# Engineering a minibinder against ribosome-binding factor A

The target was ribosome-binding factor A from Phycisphaerae, whose family helps the small ribosomal subunit mature. Its site combined helical faces, strands and adjoining loops.

Target sequence: MSSHRVERVASVVRMVVSDAIANRLSDPRISHMSSVTRVEVSGDLRYATVLVSVMGSDTEGRRTLAGLQHARGYVQSLLAKRLTLRQCPLLRFQLDESIKRGSETVRLIEQTMAHDRPEATPAGEATAGEPAREPERNSGAGA

Starting binder, 67 residues: NEILKKAIKELKEQIKDLENQFEDESIKFKKSKDEKEKEKINELFETLLIKYFKISYLIKKLKEMLQ

In silico complex, binder last:
């Protein structure tokens, strides 16, 4: 399996699930402040893991995951309609905690090893203040 | 400690701003029939989430400093 095919399927999965969350799922457990942040498709195209991040508490995240898991069969059918020319991967839902953990990890690393290495990709700088809004040390005027 | 309390208040205002931006973009996502526009909005959601968790962590740490 080429990575191009895996990436194309992942893109379709992300859009189908994102549209479902926005327009087709009414389960109150699913937070309005949720987004599909990443889709990982197995190389054989049999499985698609949909990672969802929720702007809110851990409890809101777990409730959102429960709502998505309850709706899995319906969302699976929506995906199957979009991918009519190919076998549809089986959906799995997980919470994406990497954004939260990355924010905590990179900040600690910046405090201890910060003067080291600009990466070529935003991932190396993602939590260093990402947009211009916070690249500066945020306590310049405060304590 | 008043400086820390003021910083926390300002960061909480930024949190509310991010939540409002997310909601506004969600409305655009719901209305959109253009998949390229929806993809751009999904990328913006990720940016908003990154900012949200970064600011939320900072608020948590500042609150720990007040204790």

Nothing was measured in the laboratory; all structures and binding effects were computed. Each mutant was compared with the parent sequence, the best design up to that point. Residues belong to the binder unless labelled as the target's.

## 1. Glu35→Phe + Phe45→Lys + Tyr57→Ala

On helix 2, Glu35 formed a salt bridge with target Arg82, while Phe45 and Tyr57 lay against target Ser35 and Glu104. Computed binding went up, and the mutant became the parent sequence. In a shifted pose, Phe35 and Phe29 reached target Met15, Glu39 hydrogen-bonded to target Ser11, Lys45 kept its predecessor's contact, and Ala57 grazed target Ser103. Covering the nonpolar methionine may have helped, although no substitution was tested alone.

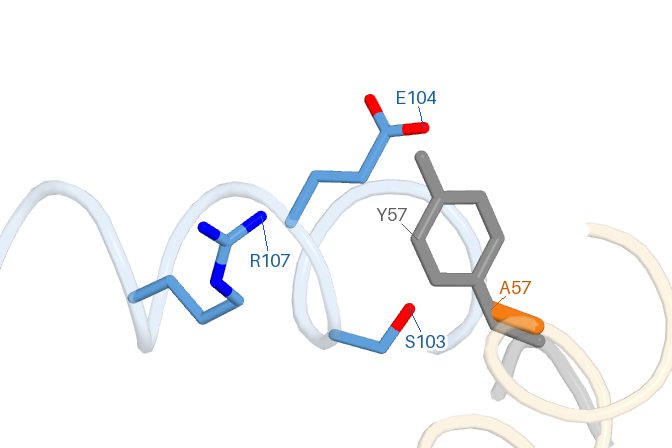
Tyr57→Ala near target Ser103 and Glu104, with the old side chain gray, the new orange and target residues blue. The close-ups each come from a single predicted structure, whose polar contacts are dashed; the discussion ignores those that don't recur across predictions.

## 2. Glu23→Thr + Glu39→Ser

Glu23, on helix 1, brushed target Met33; Glu39 engaged target Ser11 and Met15. The pair was predicted to be tolerated but was not retained. The shorter Ser39 lost the hydrogen bond, suggesting that it was dispensable.

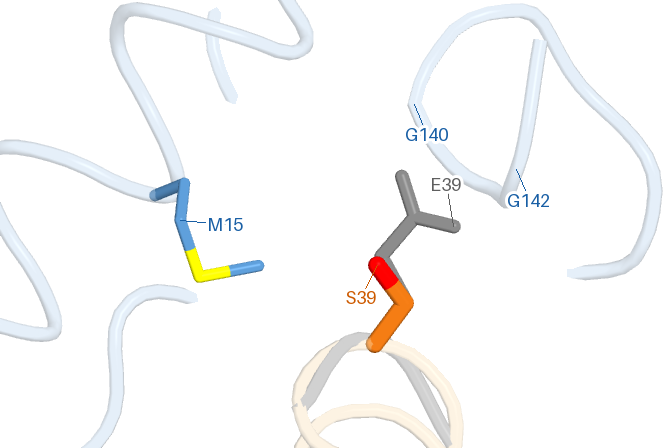
Glu39→Ser near target Met15, with the old binder superimposed on the new pose.

## 3. Lys30→Tyr + Lys38→His + Tyr52→Phe

Lys30 grazed target Ala22 and Asn23, Lys38 lay on target Met15 and paired with target Asp19, and Tyr52 hydrogen-bonded to the backbone of target Gly56. The mutant underperformed badly in silico. No reliable pose emerged, perhaps because the shorter, mostly neutral histidine could not sustain the salt bridge.

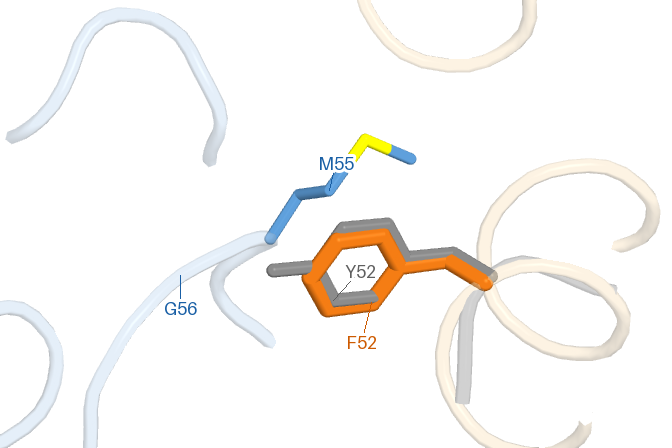
Tyr52→Phe overlaid on the parent pose beside target Met55 and Gly56.

## 4. Glu19→Leu + Phe29→Thr

On helix 1, Glu19 touched target Met33 and Met55, while Phe29 covered target Met15, Ser18, Asp19 and Ala22. Computed binding fell sharply, and the binder's placement became uncertain. A small threonine probably could not replace the broad ring.

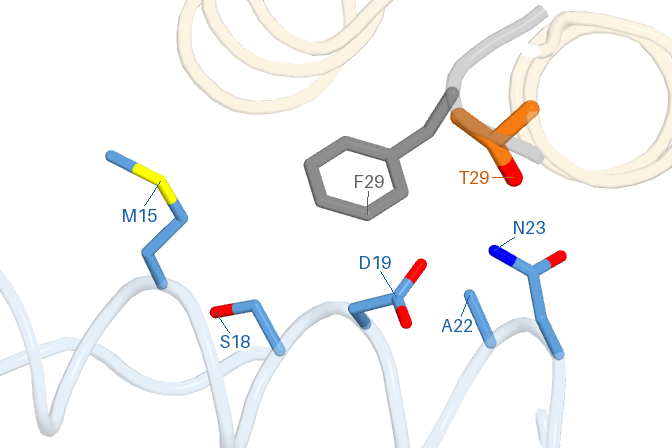
Phe29→Thr beside target Met15, Ser18, Asp19 and Ala22.

## 5. Lys30→Leu + Glu39→Asn

Lys30 skimmed target Ala22 and Asn23, and Glu39 contacted target Ser11 and Met15. These substitutions were predicted to be severely damaging, leaving no dependable pose. The contacts did not explain this, since Ser39 had been tolerated.

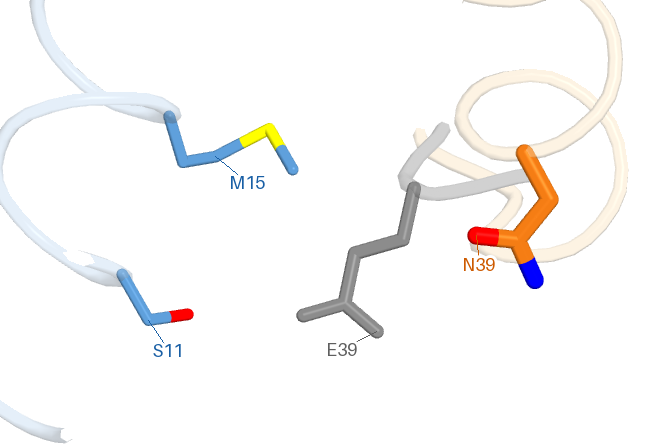
Glu39→Asn overlaid on the parent pose beside target Ser11 and Met15.

## 6. Asn42→Glu + Leu49→Trp + Tyr52→Ser

Asn42 sat loosely near target Arg14 and Ser18; Leu49 and Tyr52 shared target Met55. Computed binding dropped steeply. Without a trustworthy pose, crowding at position 49 and loss of the ring at 52 were only plausible explanations.

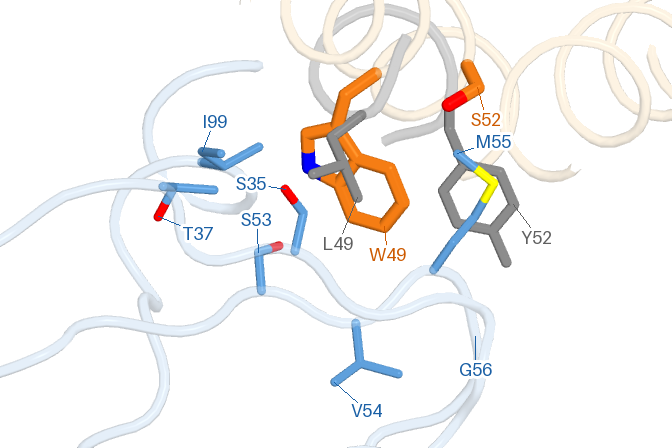
Leu49→Trp + Tyr52→Ser overlaid on the parent pose near target Ser53, Met55 and Gly56.

## 7. Tyr52→Phe + Ser56→Lys

Tyr52 rested on target Met55 and hydrogen-bonded to target Gly56, whereas Ser56 had no lasting contact. This mutant outperformed the parent sequence in silico and replaced it. Phe52 lay against both target residues, and as the pose shifted, Leu49 reached target Val54 and Lys30 settled on target Ala22. Lys56 found no steady partner, so removing the hydroxyl may have allowed a better fit, though the two effects were not separated.

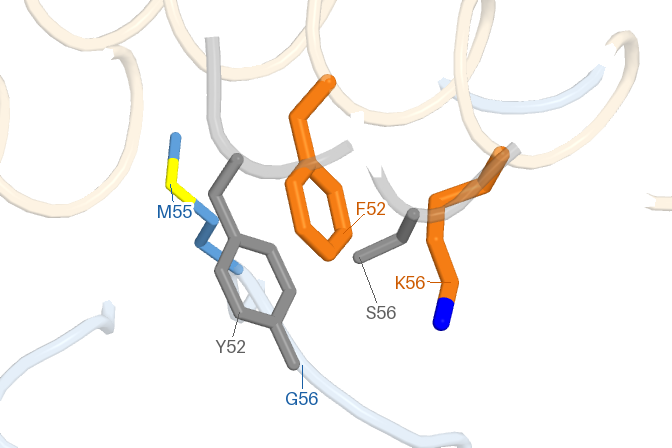
Tyr52→Phe + Ser56→Lys with target Met55 and Gly56.

## 8. Phe22→Ser + Lys45→Ile

Phe22 spanned target Met33, Ser34, Ser35 and Met55; Lys45 also touched target Ser35. The pair was predicted to be highly damaging, and no convincing pose remained. Losing the ring probably left a gap in the interface.

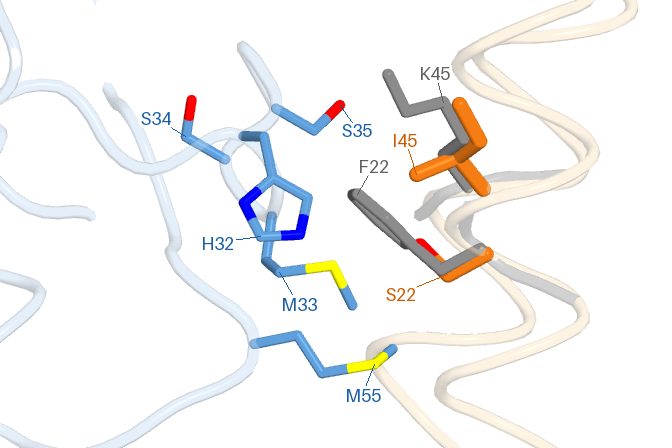
Phe22→Ser + Lys45→Ile overlaid on the parent pose near target Met33, Ser35 and Met55.

## 9. Glu19→Gln + Lys51→Tyr + Phe52→Met

Glu19 and Phe52 both contacted target Met55, while Lys51 had no stable partner. Computed binding went far down, and the complex could not be placed reliably. Flexible methionine may have been a poor substitute for the flat ring.

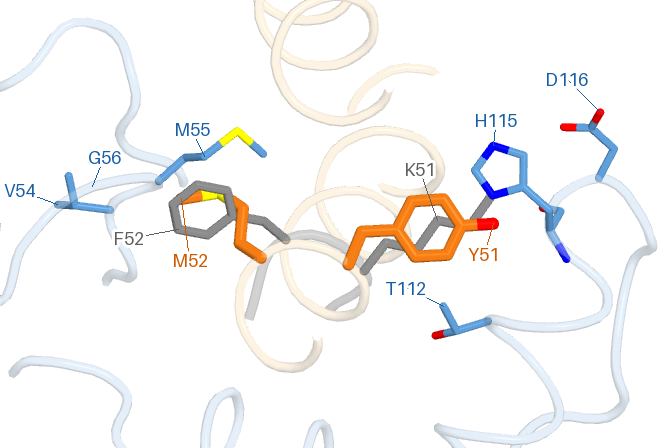
Lys51→Tyr + Phe52→Met overlaid on the parent pose near target Met55 and Gly56.

## 10. Leu18→Phe + Phe35→Gln + Asn42→Asp

Leu18 grazed target Met55, Phe35 covered target Met15, and Asn42 hydrogen-bonded to target Ser18. The mutant greatly underperformed in silico. Asp42 added a salt bridge to target Arg14, but Gln35, Phe29 and Lys38 all withdrew from target Met15. That lost packing may have outweighed the new charge pair.

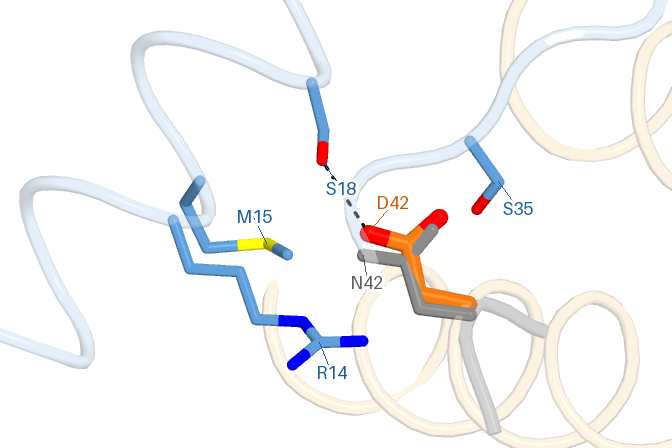
Asn42→Asp with target Arg14, Met15 and Ser18.

## 11. Glu19→Lys + Glu23→Asp

Both glutamates lay against target Met33, and Glu19 also met target Met55. Computed binding held steady, and the parent sequence stayed. Lys19 kept both contacts despite the charge reversal, suggesting that its carbon chain mattered most; Asp23 made only glancing contact.

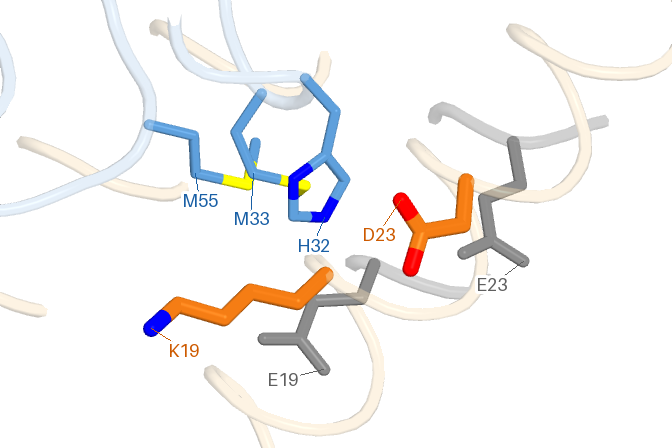
Glu19→Lys + Glu23→Asp with target His32, Met33 and Met55.

## 12. Asn42→Gln + Phe52→Asn

Asn42 bonded to target Ser18, and Phe52 covered target Met55 and Gly56. The substitutions were predicted to be strongly damaging. Gln42 added hydrogen bonds to target Ser35 and the backbone of target Val36, but Asn52 lost target Gly56. Extra polar contacts apparently could not offset the missing ring or the altered pose.

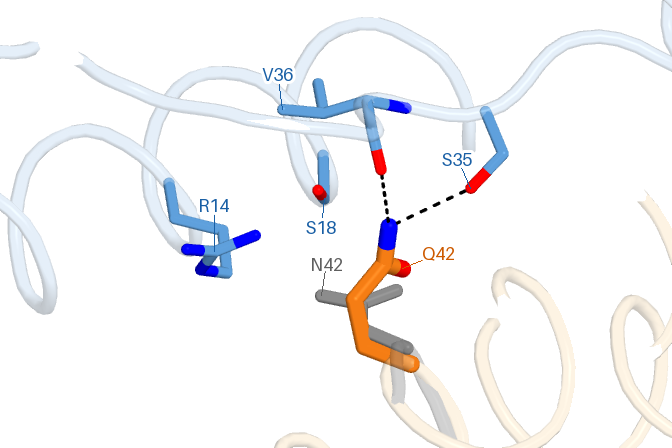
Asn42→Gln near target Ser18, Ser35 and Val36, with the old binder superimposed on the new pose.

## 13. Glu43→Asp + Glu46→Lys

Midway along helix 2, Glu43 had no steady contact, while Glu46 paired with target Arg14. The combination was predicted to be advantageous and became the parent sequence. Asp43 took over the salt bridge, and Lys46 lay along target Thr37 and Ile99, hydrogen-bonding to the threonine's backbone. Together they seemed to extend the interface while keeping the arginine paired.

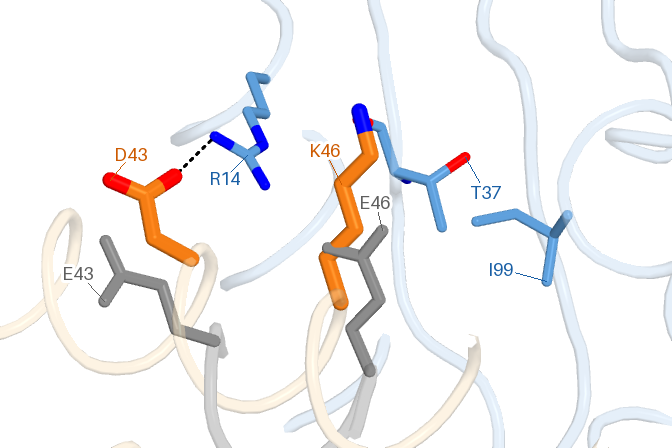
Glu43→Asp + Glu46→Lys with target Arg14, Thr37 and Ile99.

## 14. Asp43→Met + Leu49→Trp + Phe52→Tyr

Asp43 paired with target Arg14, while Leu49 and Phe52 covered target Ser53 through Gly56. Computed binding went down markedly. Met43 had no partner, Trp49 exchanged target Val54 and Met55 for target Asp96 and Ile99, and Tyr52 lost target Gly56. Lost charge and excess bulk could both have contributed.

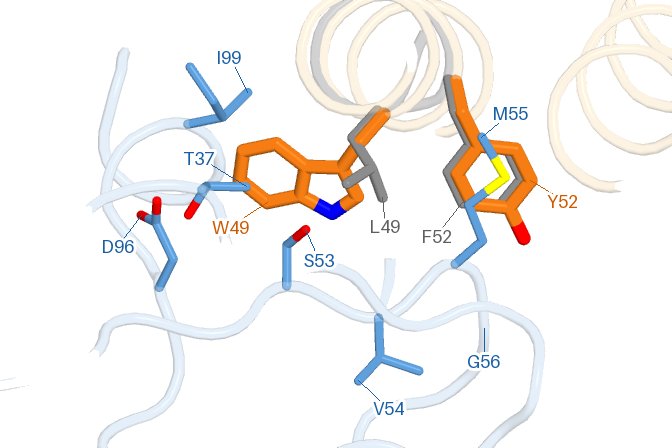
Leu49→Trp + Phe52→Tyr near target Met55 and Ile99, with the old binder superimposed on the new pose.

## 15. Leu18→Ile + Asp43→Glu

Leu18 brushed target Met55, and Asp43 bridged to target Arg14. The mutant matched the parent sequence in silico and was not kept. Ile18 met the methionine more fully, and Glu43 preserved the bridge, suggesting that either acid served.

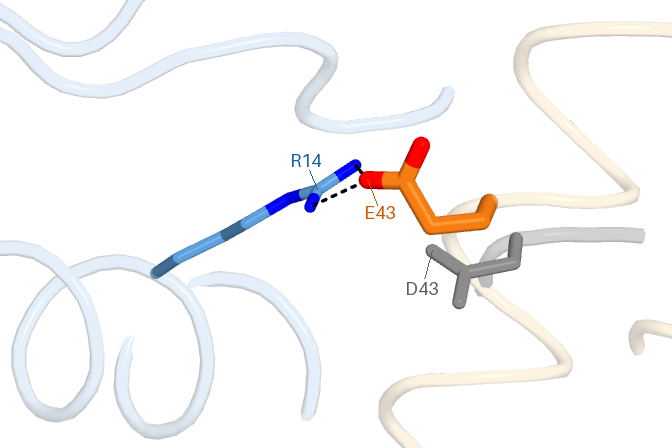
Asp43→Glu with target Arg14.

## 16. Lys30→Arg + Asn42→Leu

Lys30 touched target Ala22; Asn42 hydrogen-bonded to target Arg14 and Ser18. Predicted to be tolerated, the pair was not carried forward. Arg30 kept its contact, and Leu42 lay against the asparagine's former partners, perhaps compensating for the lost hydrogen bonds.

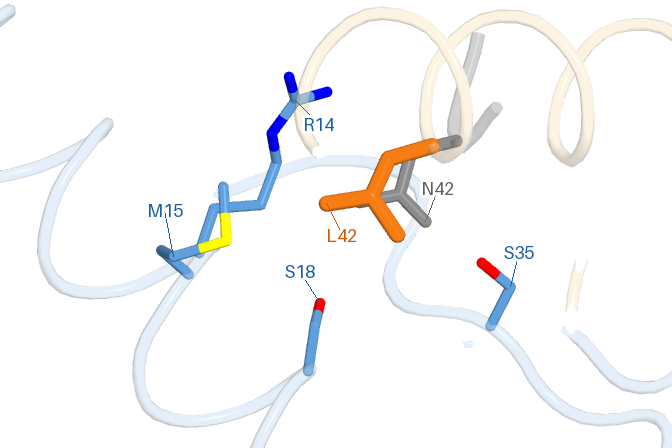
Asn42→Leu with target Arg14 and Ser18.

## 17. Phe35→Tyr + Lys51→Arg

Phe35 rested on target Met15, and Lys51 lacked a lasting contact. Computed binding was essentially unchanged, so the parent sequence remained. Tyr35 still covered the methionine, presumably because it kept the ring, and Arg51 stayed unengaged.

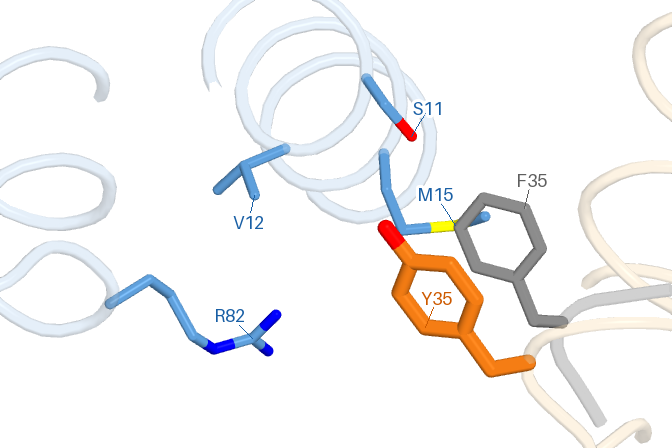
Phe35→Tyr with target Met15 and Arg82.

## 18. Lys46→Leu + Thr47→Ala

Lys46 engaged target Thr37 and Ile99, whereas Thr47 had no regular partner. This mutant underperformed in silico. Leu46 still touched the threonine, but its side chain could not hydrogen-bond, and both it and Ile50 lost target Ile99. Lysine's reach and amino group probably suited this spot better.

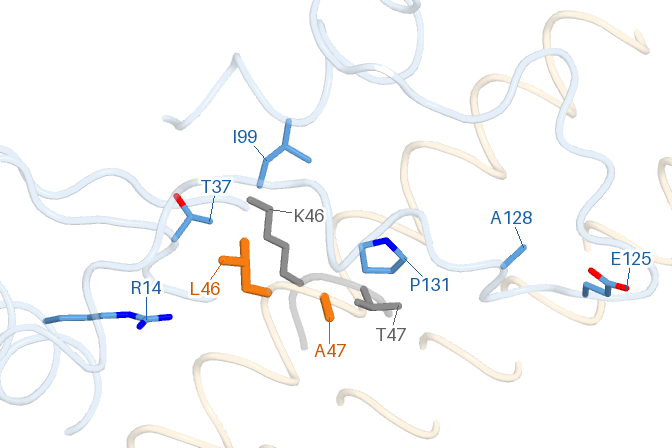
Lys46→Leu + Thr47→Ala with target Thr37 and Ile99.

## 19. Phe22→Trp + Phe29→Trp + Lys51→Leu

Phe22 covered the patch around target Met33, Phe29 faced the helix bearing target Met15, and Lys51 was unengaged. Computed binding fell substantially. Trp22 gained a hydrogen bond to the backbone of target His32, but Trp29 lost target Asp19, and Glu23, Lys30 and Glu39 each lost a contact. The larger rings may have displaced their neighbours.

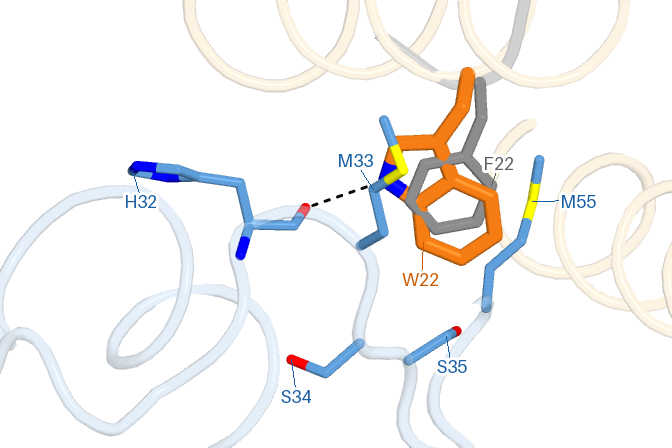
Phe22→Trp near target His32, Met33 and Met55, with the old binder superimposed on the new pose.

## The final design

Mutant 13 was best overall and far outperformed the starting binder in silico. It carried Glu35→Phe + Glu43→Asp + Phe45→Lys + Glu46→Lys + Tyr52→Phe + Ser56→Lys + Tyr57→Ala.

Final sequence: NEILKKAIKELKEQIKDLENQFEDESIKFKKSKDFKEKEKINDLKKTLLIKFFKIKALIKKLKEMLQ

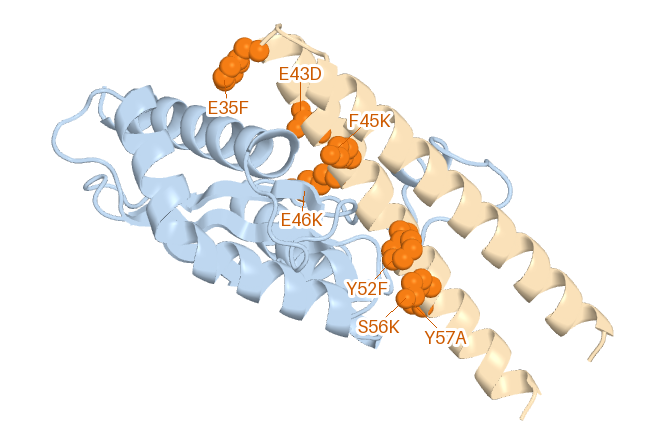
The final complex, with the target pale blue, the binder pale orange and substituted side chains as orange spheres.

## What this target wants

The predictions favored nonpolar cover for the target's methionines: Phe22, Leu49 and Phe52 around target Met55, and Phe29 with phenylalanine or tyrosine at position 35 around target Met15. They also favored Lys38 opposite target Asp19, an acid at 43 opposite target Arg14, and Lys46 reaching target Thr37. Ile50 and Phe53 covered target Ile99 but were never varied, while positions 19, 23, 30, 39 and 42 accepted some alternatives.

Because substitutions came in groups, individual preferences remained inferences. Overall, the predictions argued against replacing the interface rings with small or polar side chains, introducing tryptophan at 22, 29 or 49, and gaining polar contacts at the expense of packing.